Designing a minibinder against a UrcA family protein

The target is a UrcA family protein from Sphingomonadales.

Target sequence: MKNLVPAALALGVSLTAFPAQALEHRIALDHPDGPITADYRGAVSLETRQTGSAGPGGRAATLRCDWSVSLSVERTAIRGTALTARRSMTREGALKGSAPGWCSKSRDGIERIVEARRDSLREAMMAIVAQDRDAILVDADDARQRTRTDKEA

Starting binder: GESFHEEFYDDNGNLVGQFFLKEDKSFLPEFEKAIKEVKELIKKYDSDDLKEFLKEIEKMYEEVKQ

Co-folded model of the target and the binder:
Amino acid sequence: MKNLVPAALALGVSLTAFPAQALEHRIALDHPDGPITADYRGAVSLETRQTGSAGPGGRAATLRCDWSVSLSVERTAIRGTALTARRSMTREGALKGSAPGWCSKSRDGIERIVEARRDSLREAMMAIVAQDRDAILVDADDARQRTRTDKEA
Amino acid sequence: GESFHEEFYDDNGNLVGQFFLKEDKSFLPEFEKAIKEVKELIKKYDSDDLKEFLKEIEKMYEEVKQ
């Protein structure tokens, strides 16, 4: 019974947040329409799904706990324009696994696996940040080239 | 896969547009709706962020259609 478990728990699915693996990262970028300050906030979440059957007489004969980790990165950009844009980027299945038995009994072990991967999950979230930053920089370069061409013509 | 959720807020903090999209053929109707809605928002707000977002989702839409 976790405070962060949504109503989806009633459907045999559980979600867990990992605050210790959260990411906060700020960058400043040059842009021809003005400087951009981009704030990135990343989070790691675990989804578990109870599968299999309890077996004859209620025994845990074929029960498995399937689990999957998702990464999410939220960007808020400040460009000094009339609107503020916010983007959330999600990568599902950054880690996956299956454990025998009830998810409630497997949870501590699964959480230890996720915690052991803290650095690699943070690196994966930073890769999402870098990809987004590079896309912004490409757009800025394209805008600069158009401005230069117009002046020199 | 990967998905994203884009939100646009005015100076008072009011949400004026939001879009949930995924690079998947099942989202083609959502792309079409988003493109239309962003074009309408650009008429109202003259925002460079909206214009860049329109270019981005139009490119994604054409790539997903292939």

All structures and effects on binding described here come from computer prediction, not from laboratory measurement.

1. What impact does Gly1→Asn/Glu2→Gln/Tyr9→Phe/Glu52→Asn have on the starting binder's affinity? Result: Predicted affinity increases. Binder Phe9 keeps the tyrosine's backbone hydrogen bond with target Thr84 and still rests against target Arg86, so neither contact needs the hydroxyl. Binder Gln2 gives up a salt bridge to target Arg91, while the swap at 52 removes a negative charge near target Asp139. Relief of that repulsion may help, but no swap is tested alone. This variant becomes the parent, the design on which further swaps are made.

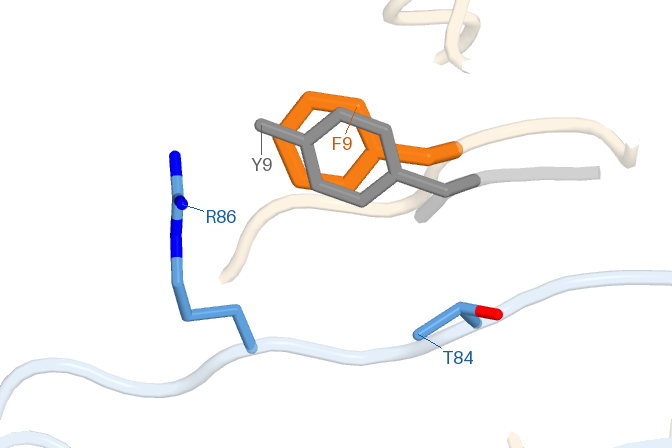
Binder Tyr9→Phe beside target Thr84 and Arg86, with the old side chain gray, the new one orange and target residues blue. Each close-up shows one of several predicted models, with close polar atoms joined by dashes; the discussion ignores those that don't recur across predictions.

2. Is the Glu7→Leu/Tyr45→Ile variant likely to gain or lose affinity? Result: Likely to lose a great deal. The model cannot place it reliably on the target. In the parent, Glu7 on the first strand forms a salt bridge with target Arg86, and loop residue Tyr45 lies against target Leu83. Leucine cannot pair with a charge and isoleucine has less reach than tyrosine, so either swap could be responsible. The parent stays.

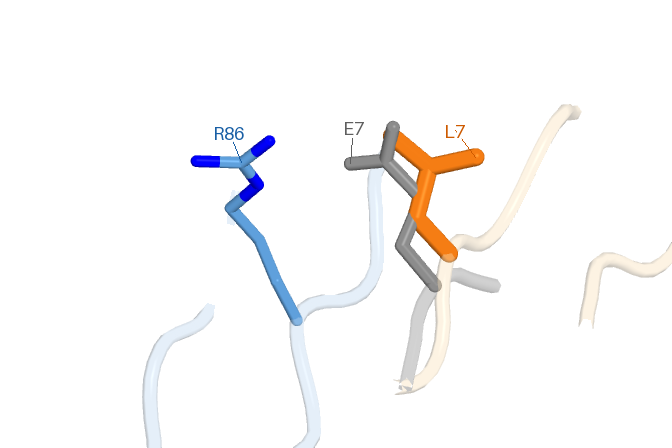
Binder Glu7→Leu near target Arg86, laid onto the parent's pose.

3. What would you expect Phe4→Ile/Asp11→Glu to do to binding, if anything? Result: Probably strengthen it. Binder Phe4 lies against target Arg87 and Met89, and the smaller isoleucine keeps the Arg87 contact. In the binder's loop, the longer Glu11 settles against target Ala82, which aspartate only grazes. Binder Glu7 also gains packing with target Arg86, suggesting that the two swaps together seat the strand better. Both are carried forward.

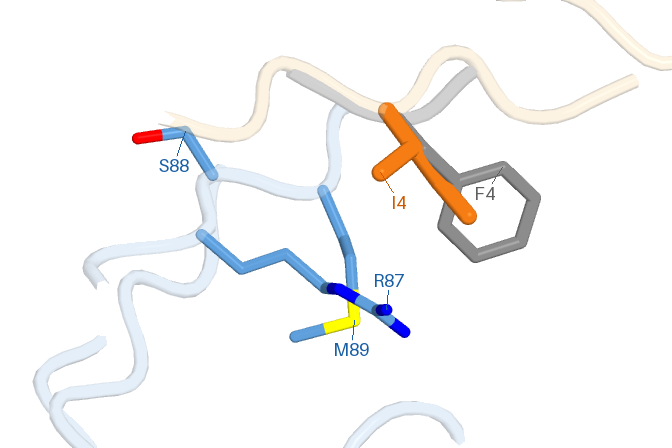
Binder Phe4→Ile with target Arg87, Ser88 and Met89.

4. Is Val16→Thr/Glu56→Asp harmful or helpful? Result: Very harmful, according to the prediction. No dependable complex emerges. The parent's Glu56, on the second helix, forms a salt bridge with target Arg87, which the shorter aspartate may struggle to reach. Threonine also puts a hydroxyl on the binder's second strand, where valine brushes the hydrophobic target Leu83. Neither swap is kept.

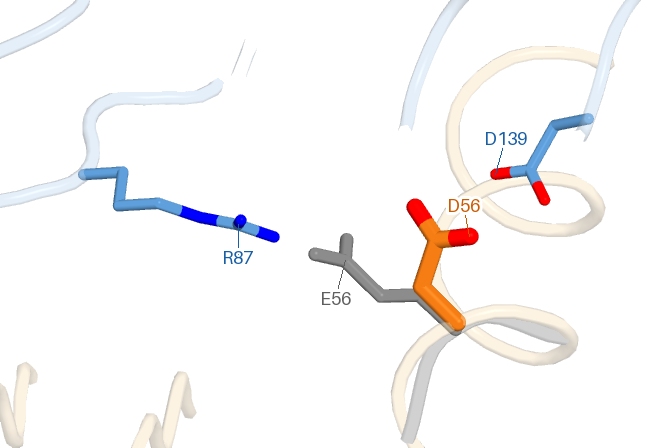
Binder Glu56→Asp near target Arg87 and Asp139, laid onto the parent's pose.

5. Is the Phe8→Tyr/Asp10→Gln variant a stronger binder? Result: No, it is predicted to be much weaker. Its position on the target is uncertain. The parent's Phe8 nestles against target Leu83 and Ala85, a nonpolar patch where an added hydroxyl might lack a partner. Binder Asp10 only skims target Ala82 and Leu83, but could help shape its own loop. The parent is unchanged.

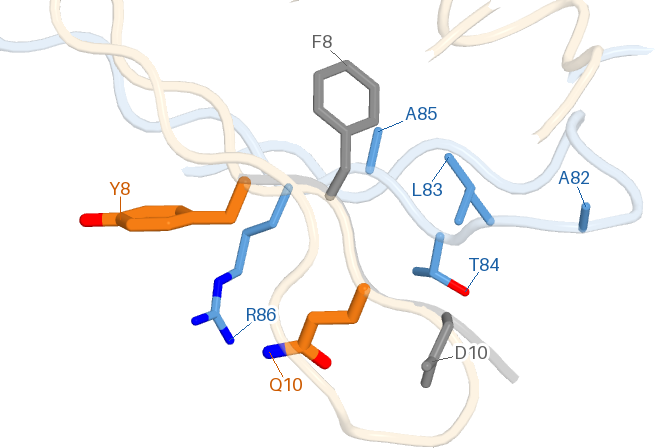
Binder Phe8→Tyr/Asp10→Gln along target Ala82 to Arg86, in the parent's pose.

6. How does Glu6→Gln/Lys55→Arg affect binding strength? Result: Computed binding strength decreases. Binder Glu6 forms salt bridges with target Arg75 and Arg87, whereas neutral glutamine offers hydrogen bonds to target Arg87 and the Arg86 backbone. Binder Arg55 gains a salt bridge to target Asp139 but remains near the positive target Arg146. The lost charge pairing at position 6 plausibly outweighs that gain. The variant is set aside.

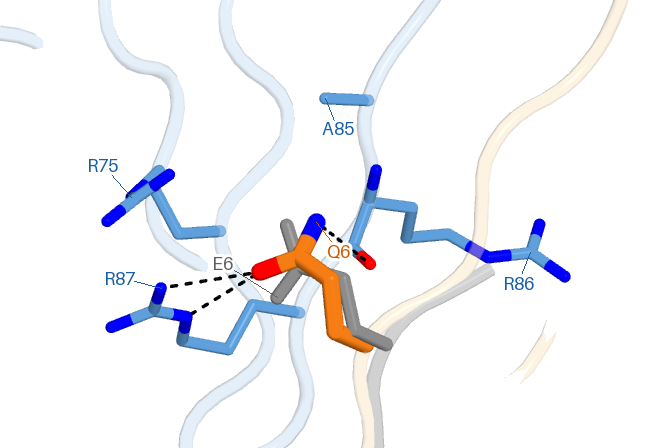
Binder Glu6→Gln with target Arg75, Arg86 and Arg87.

7. Should Asp10→Tyr/Lys55→Gln raise or lower affinity? Result: It is expected to lower it sharply. No convincing binding arrangement appears, although glutamine removes a positive charge near target Arg146. The parent's Asp10 has so little contact with the target that the contacts do not explain the loss. The parent stays.

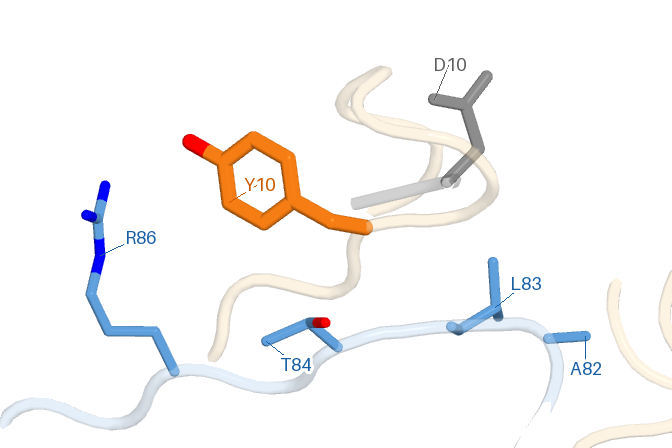
Binder Asp10→Tyr near target Ala82 and Leu83, overlaid on the parent's pose.

8. What, if anything, might Glu6→Ala/Val16→Thr do to binding? Result: Probably weaken it greatly, the model suggests. The variant fails to dock reliably. Alanine cannot replace the salt bridges from binder Glu6 to target Arg75 and Arg87. However, Val16→Thr, beside target Leu83, also appears in variant 4 and may share the blame. Both swaps are dropped.

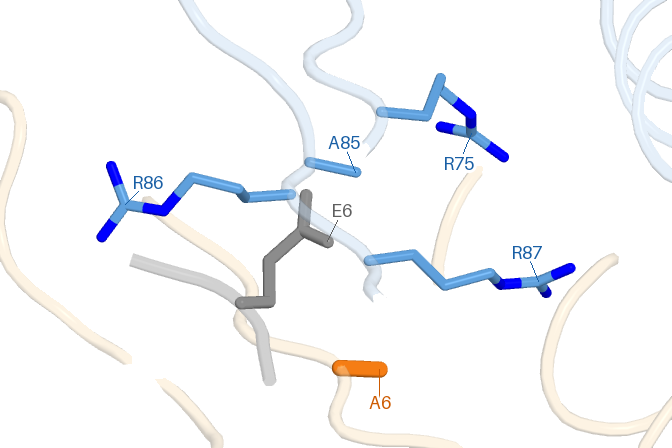
Binder Glu6→Ala with target Arg75 and Arg87.

9. Does His5→Met/Glu6→Leu/Asp49→His/Phe53→Tyr help or harm? Result: It does considerable harm to predicted binding. Binder Met5 keeps the backbone bond with target Ser88. New hydrogen bonds even form, from binder His49 to the backbone of target Ile78 and Gly80, and from binder Tyr53 to target Arg75. Yet position 6 loses its salt bridges to target Arg75 and Arg87, and position 49 its bridge to target Arg79. The added bonds seem unable to compensate, and the parent is retained.

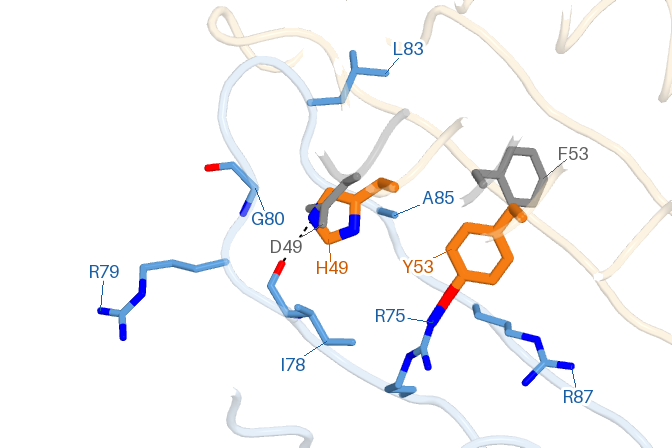
Binder Asp49→His/Phe53→Tyr with target Arg75, Ile78, Arg79, Gly80 and Arg87.

10. Does Ser3→Glu/Glu6→Arg/Asp48→Tyr/Leu50→His make a stronger binder? Result: No, a far weaker one in the model. No trustworthy placement is found. Binder Arg6 would face target Arg75 and Arg87, turning attraction into repulsion, and binder His50 would bring a polar ring to where leucine meets target Leu83. Both are plausible causes, though the four swaps cannot be separated. None is kept.

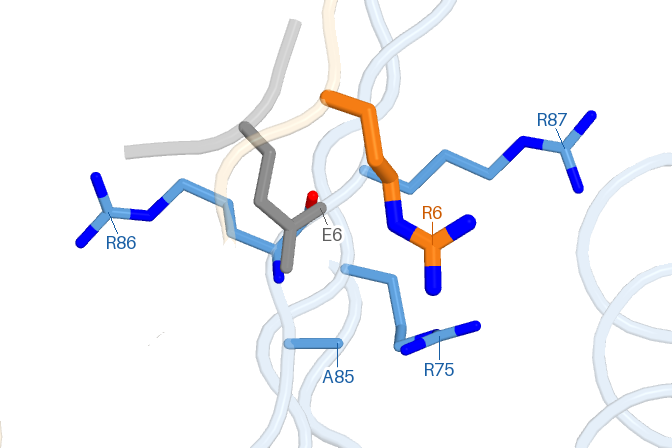
Binder Glu6→Arg with target Arg75 and Arg87.

11. What is the impact of Glu6→Phe/Asn52→Ala on binding strength? Result: Predicted strength falls steeply. The complex is poorly defined. The parent's Asn52 makes only glancing contact with target Arg79 and Asp139, so suspicion falls mainly on position 6, where an uncharged ring replaces the partner of target Arg75 and Arg87. The parent stands.

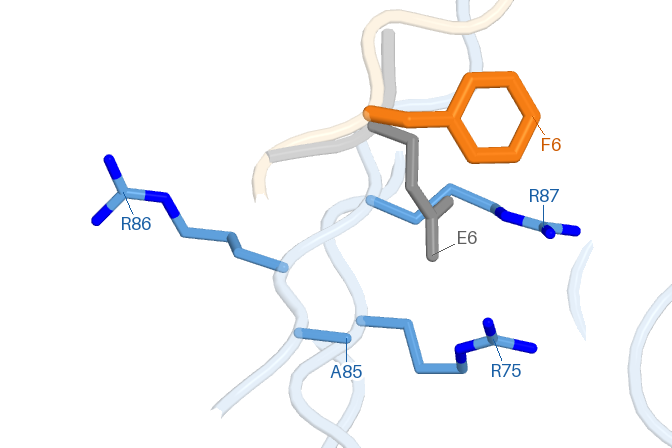
Binder Glu6→Phe near target Arg75 and Arg87, in the parent's pose.

12. Is Glu6→Phe/Glu7→Arg likely to bring a gain or a loss of affinity? Result: Likely a loss. The acids that pair with target Arg75, Arg86 and Arg87 are gone, and the binder is modelled in a different position. Its Phe6 now meets target Gly52, Ala54 and Leu63, while its Arg7 makes backbone hydrogen bonds with target Gly52 and Ala54. Backbone pairing can form in many places, so the acids may help select the site. The variant is not adopted.

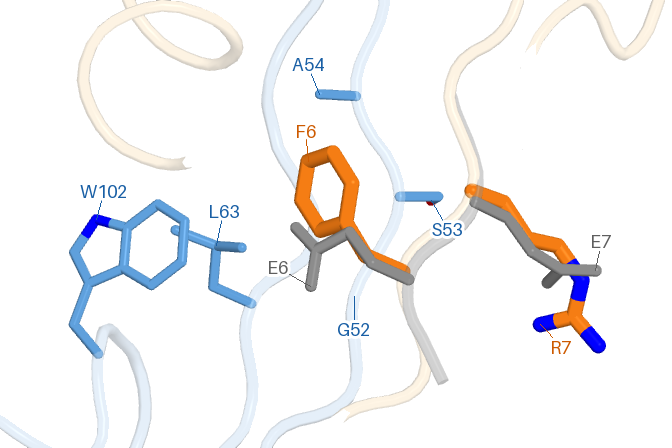
Binder Glu6→Phe/Glu7→Arg near target Gly52, Ala54 and Leu63, with the parent laid onto the new pose.

13. Is Glu11→Asp/Leu50→His helpful or harmful? Result: Very harmful, going by the model. The binder finds no clear seat. Shortening residue 11 may loosen its contact with target Ala82, but earlier designs dock with aspartate there. Binder His50, shared with variant 10, is the stronger suspect because it replaces a hydrophobic partner of target Leu83. The parent stays.

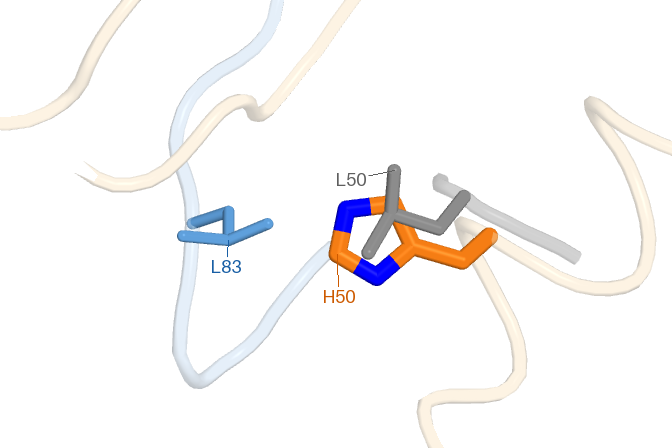
Binder Leu50→His beside target Leu83, laid onto the parent's pose.

14. Does the Asn1→Glu/Asp10→Phe variant bind more strongly? Result: No, it is predicted to bind far more weakly. Its placement is unreliable, and the faint contacts of the two original residues do not explain why. Glutamine, tyrosine and phenylalanine at binder position 10 all accompany large losses. Aspartate often stabilizes turns and may do so here, although it is never swapped alone. The parent is kept.

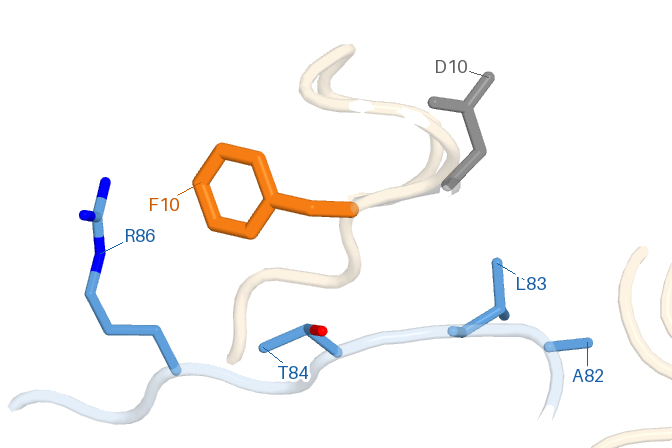
Binder Asp10→Phe near target Ala82 and Leu83, in the parent's pose.

15. How does binding strength respond to Ile4→Arg/Glu7→Tyr/Phe9→Trp/Tyr45→Gln? Result: Modelled strength drops sharply. No credible complex forms. Binder Arg4 would put a positive charge beside target Arg87, binder Tyr7 cannot form the salt bridge to target Arg86, and binder Gln45 offers target Leu83 less nonpolar surface. Any of these, or the bulk of tryptophan, could contribute. All four swaps are discarded.

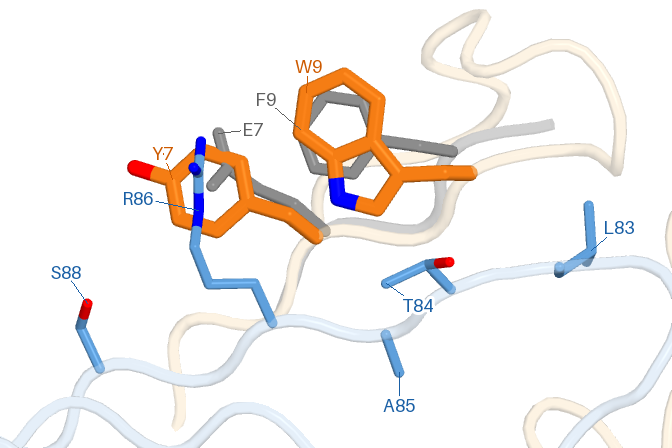
Binder Glu7→Tyr/Phe9→Trp near target Thr84, Arg86 and Ser88, overlaid on the parent's pose.

16. Would the Glu7→Trp/Phe9→Tyr variant gain or lose affinity? Result: It is expected to lose heavily. The model settles on no reliable arrangement. Binder Tyr9 already sits against target Arg86 in the starting design, so its return is the less likely cause. More probably, tryptophan at position 7 is a bulky, uncharged substitute for the glutamate paired with that arginine. The parent is unchanged.

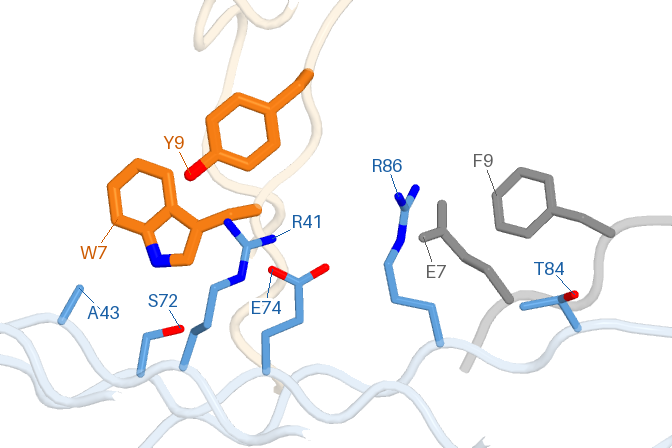
Binder Glu7→Trp/Phe9→Tyr near target Glu74, Thr84 and Arg86, in the parent's pose.

17. What would you expect from Glu6→Phe/Glu7→Ile? Result: Probably much weaker binding. As in variant 12, the modelled binder shifts, with its Phe6 against target Gly52 and Leu63 and its Ile7 backbone bonded to target Gly52 and Ala54. Residue 7 is hydrophobic here and positive there, which suggests that the shift follows from the shared phenylalanine and missing acids. Neither swap is kept.

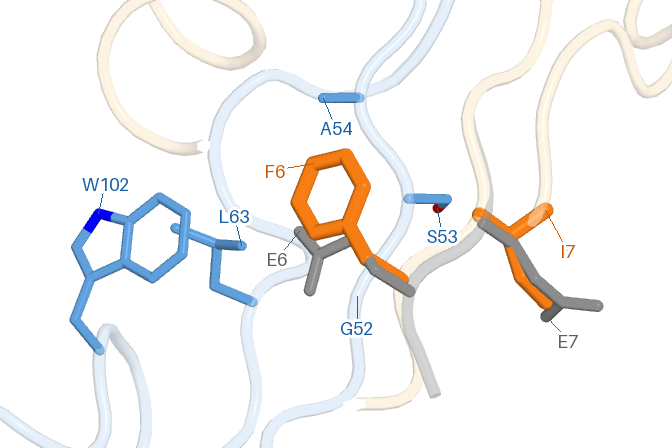
Binder Glu6→Phe/Glu7→Ile near target Gly52, Ala54 and Leu63, with the parent laid onto the new pose.

18. Is Asp48→Asn/Asp49→Leu harmful or helpful? Result: Helpful, according to the prediction. At the start of the binder's second helix, Asn48 hydrogen-bonds to target Asp33, replacing an encounter between negative charges. Binder Leu49 trades a salt bridge with target Arg79 and contact with target Ala85 for packing against target Ile78, Gly80 and Thr84. Elsewhere, binder Gln2 gains a hydrogen bond to target Arg91, and binder Asp46 a backbone hydrogen bond to target Thr81. Reduced repulsion and new packing may both contribute, and both swaps are kept.

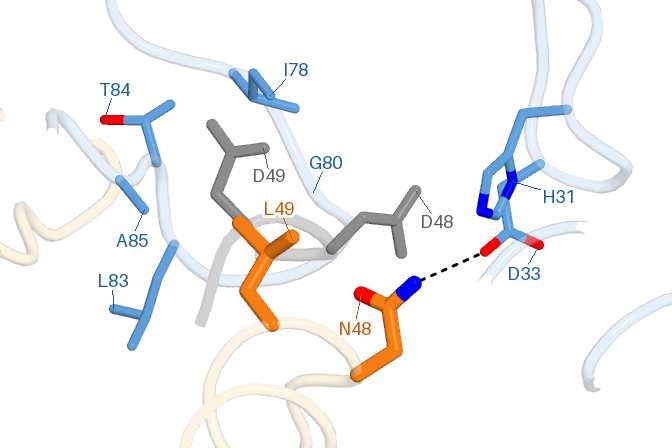
Binder Asp48→Asn/Asp49→Leu with target Asp33, Ile78, Gly80 and Thr84.

Variant 18 is the best design overall, combining its own swaps with those of variants 1 and 3. It is predicted to bind far better than the starting binder, and its interface is modelled with confidence.

Final binder: NQSIHEEFFDENGNLVGQFFLKEDKSFLPEFEKAIKEVKELIKKYDSNLLKNFLKEIEKMYEEVKQ

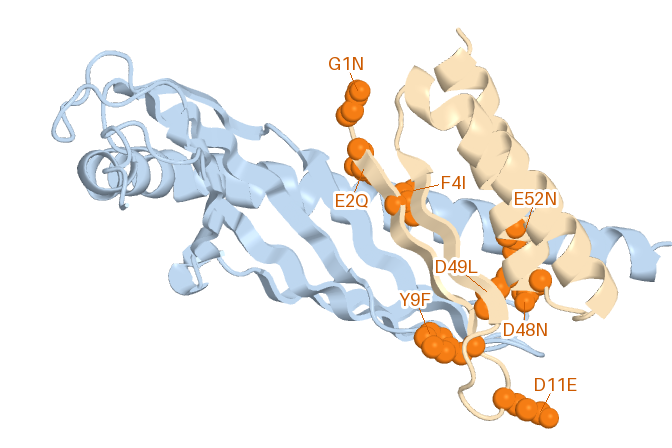
The final complex, with the target pale blue, the binder pale orange and side chains that differ from the start as orange spheres.

Against this target, the predictions favor a binder strand whose residues 3, 5, 7 and 9 pair backbone to backbone with target Thr90, Ser88, Arg86 and Thr84. The surrounding arginines suit acidic partners: binder Glu6 for target Arg75 and Arg87, binder Glu7 for target Arg86, and binder Glu56 for target Arg87. Nonpolar binder residues Ile4 and Phe9 lie along target Arg87 and Arg86, respectively.

Target Leu83 is best served by a largely hydrophobic cradle, here including binder Phe8, Val16, Tyr45 and Leu50, with Leu49 extending the packing to target Ile78. Opposite target Asp33 and Asp139, the favored design has neutral asparagines at 48 and 52, which offer hydrogen bonds without repulsion.

The predictions argue against removing the binder's acids at 6 and 7, making its cradle more polar, shortening Glu56 or replacing Asp10, however little that residue contacts the target. Because every variant combines swaps, these preferences are inferences, best supported where losses recur, as at binder positions 6, 7 and 10.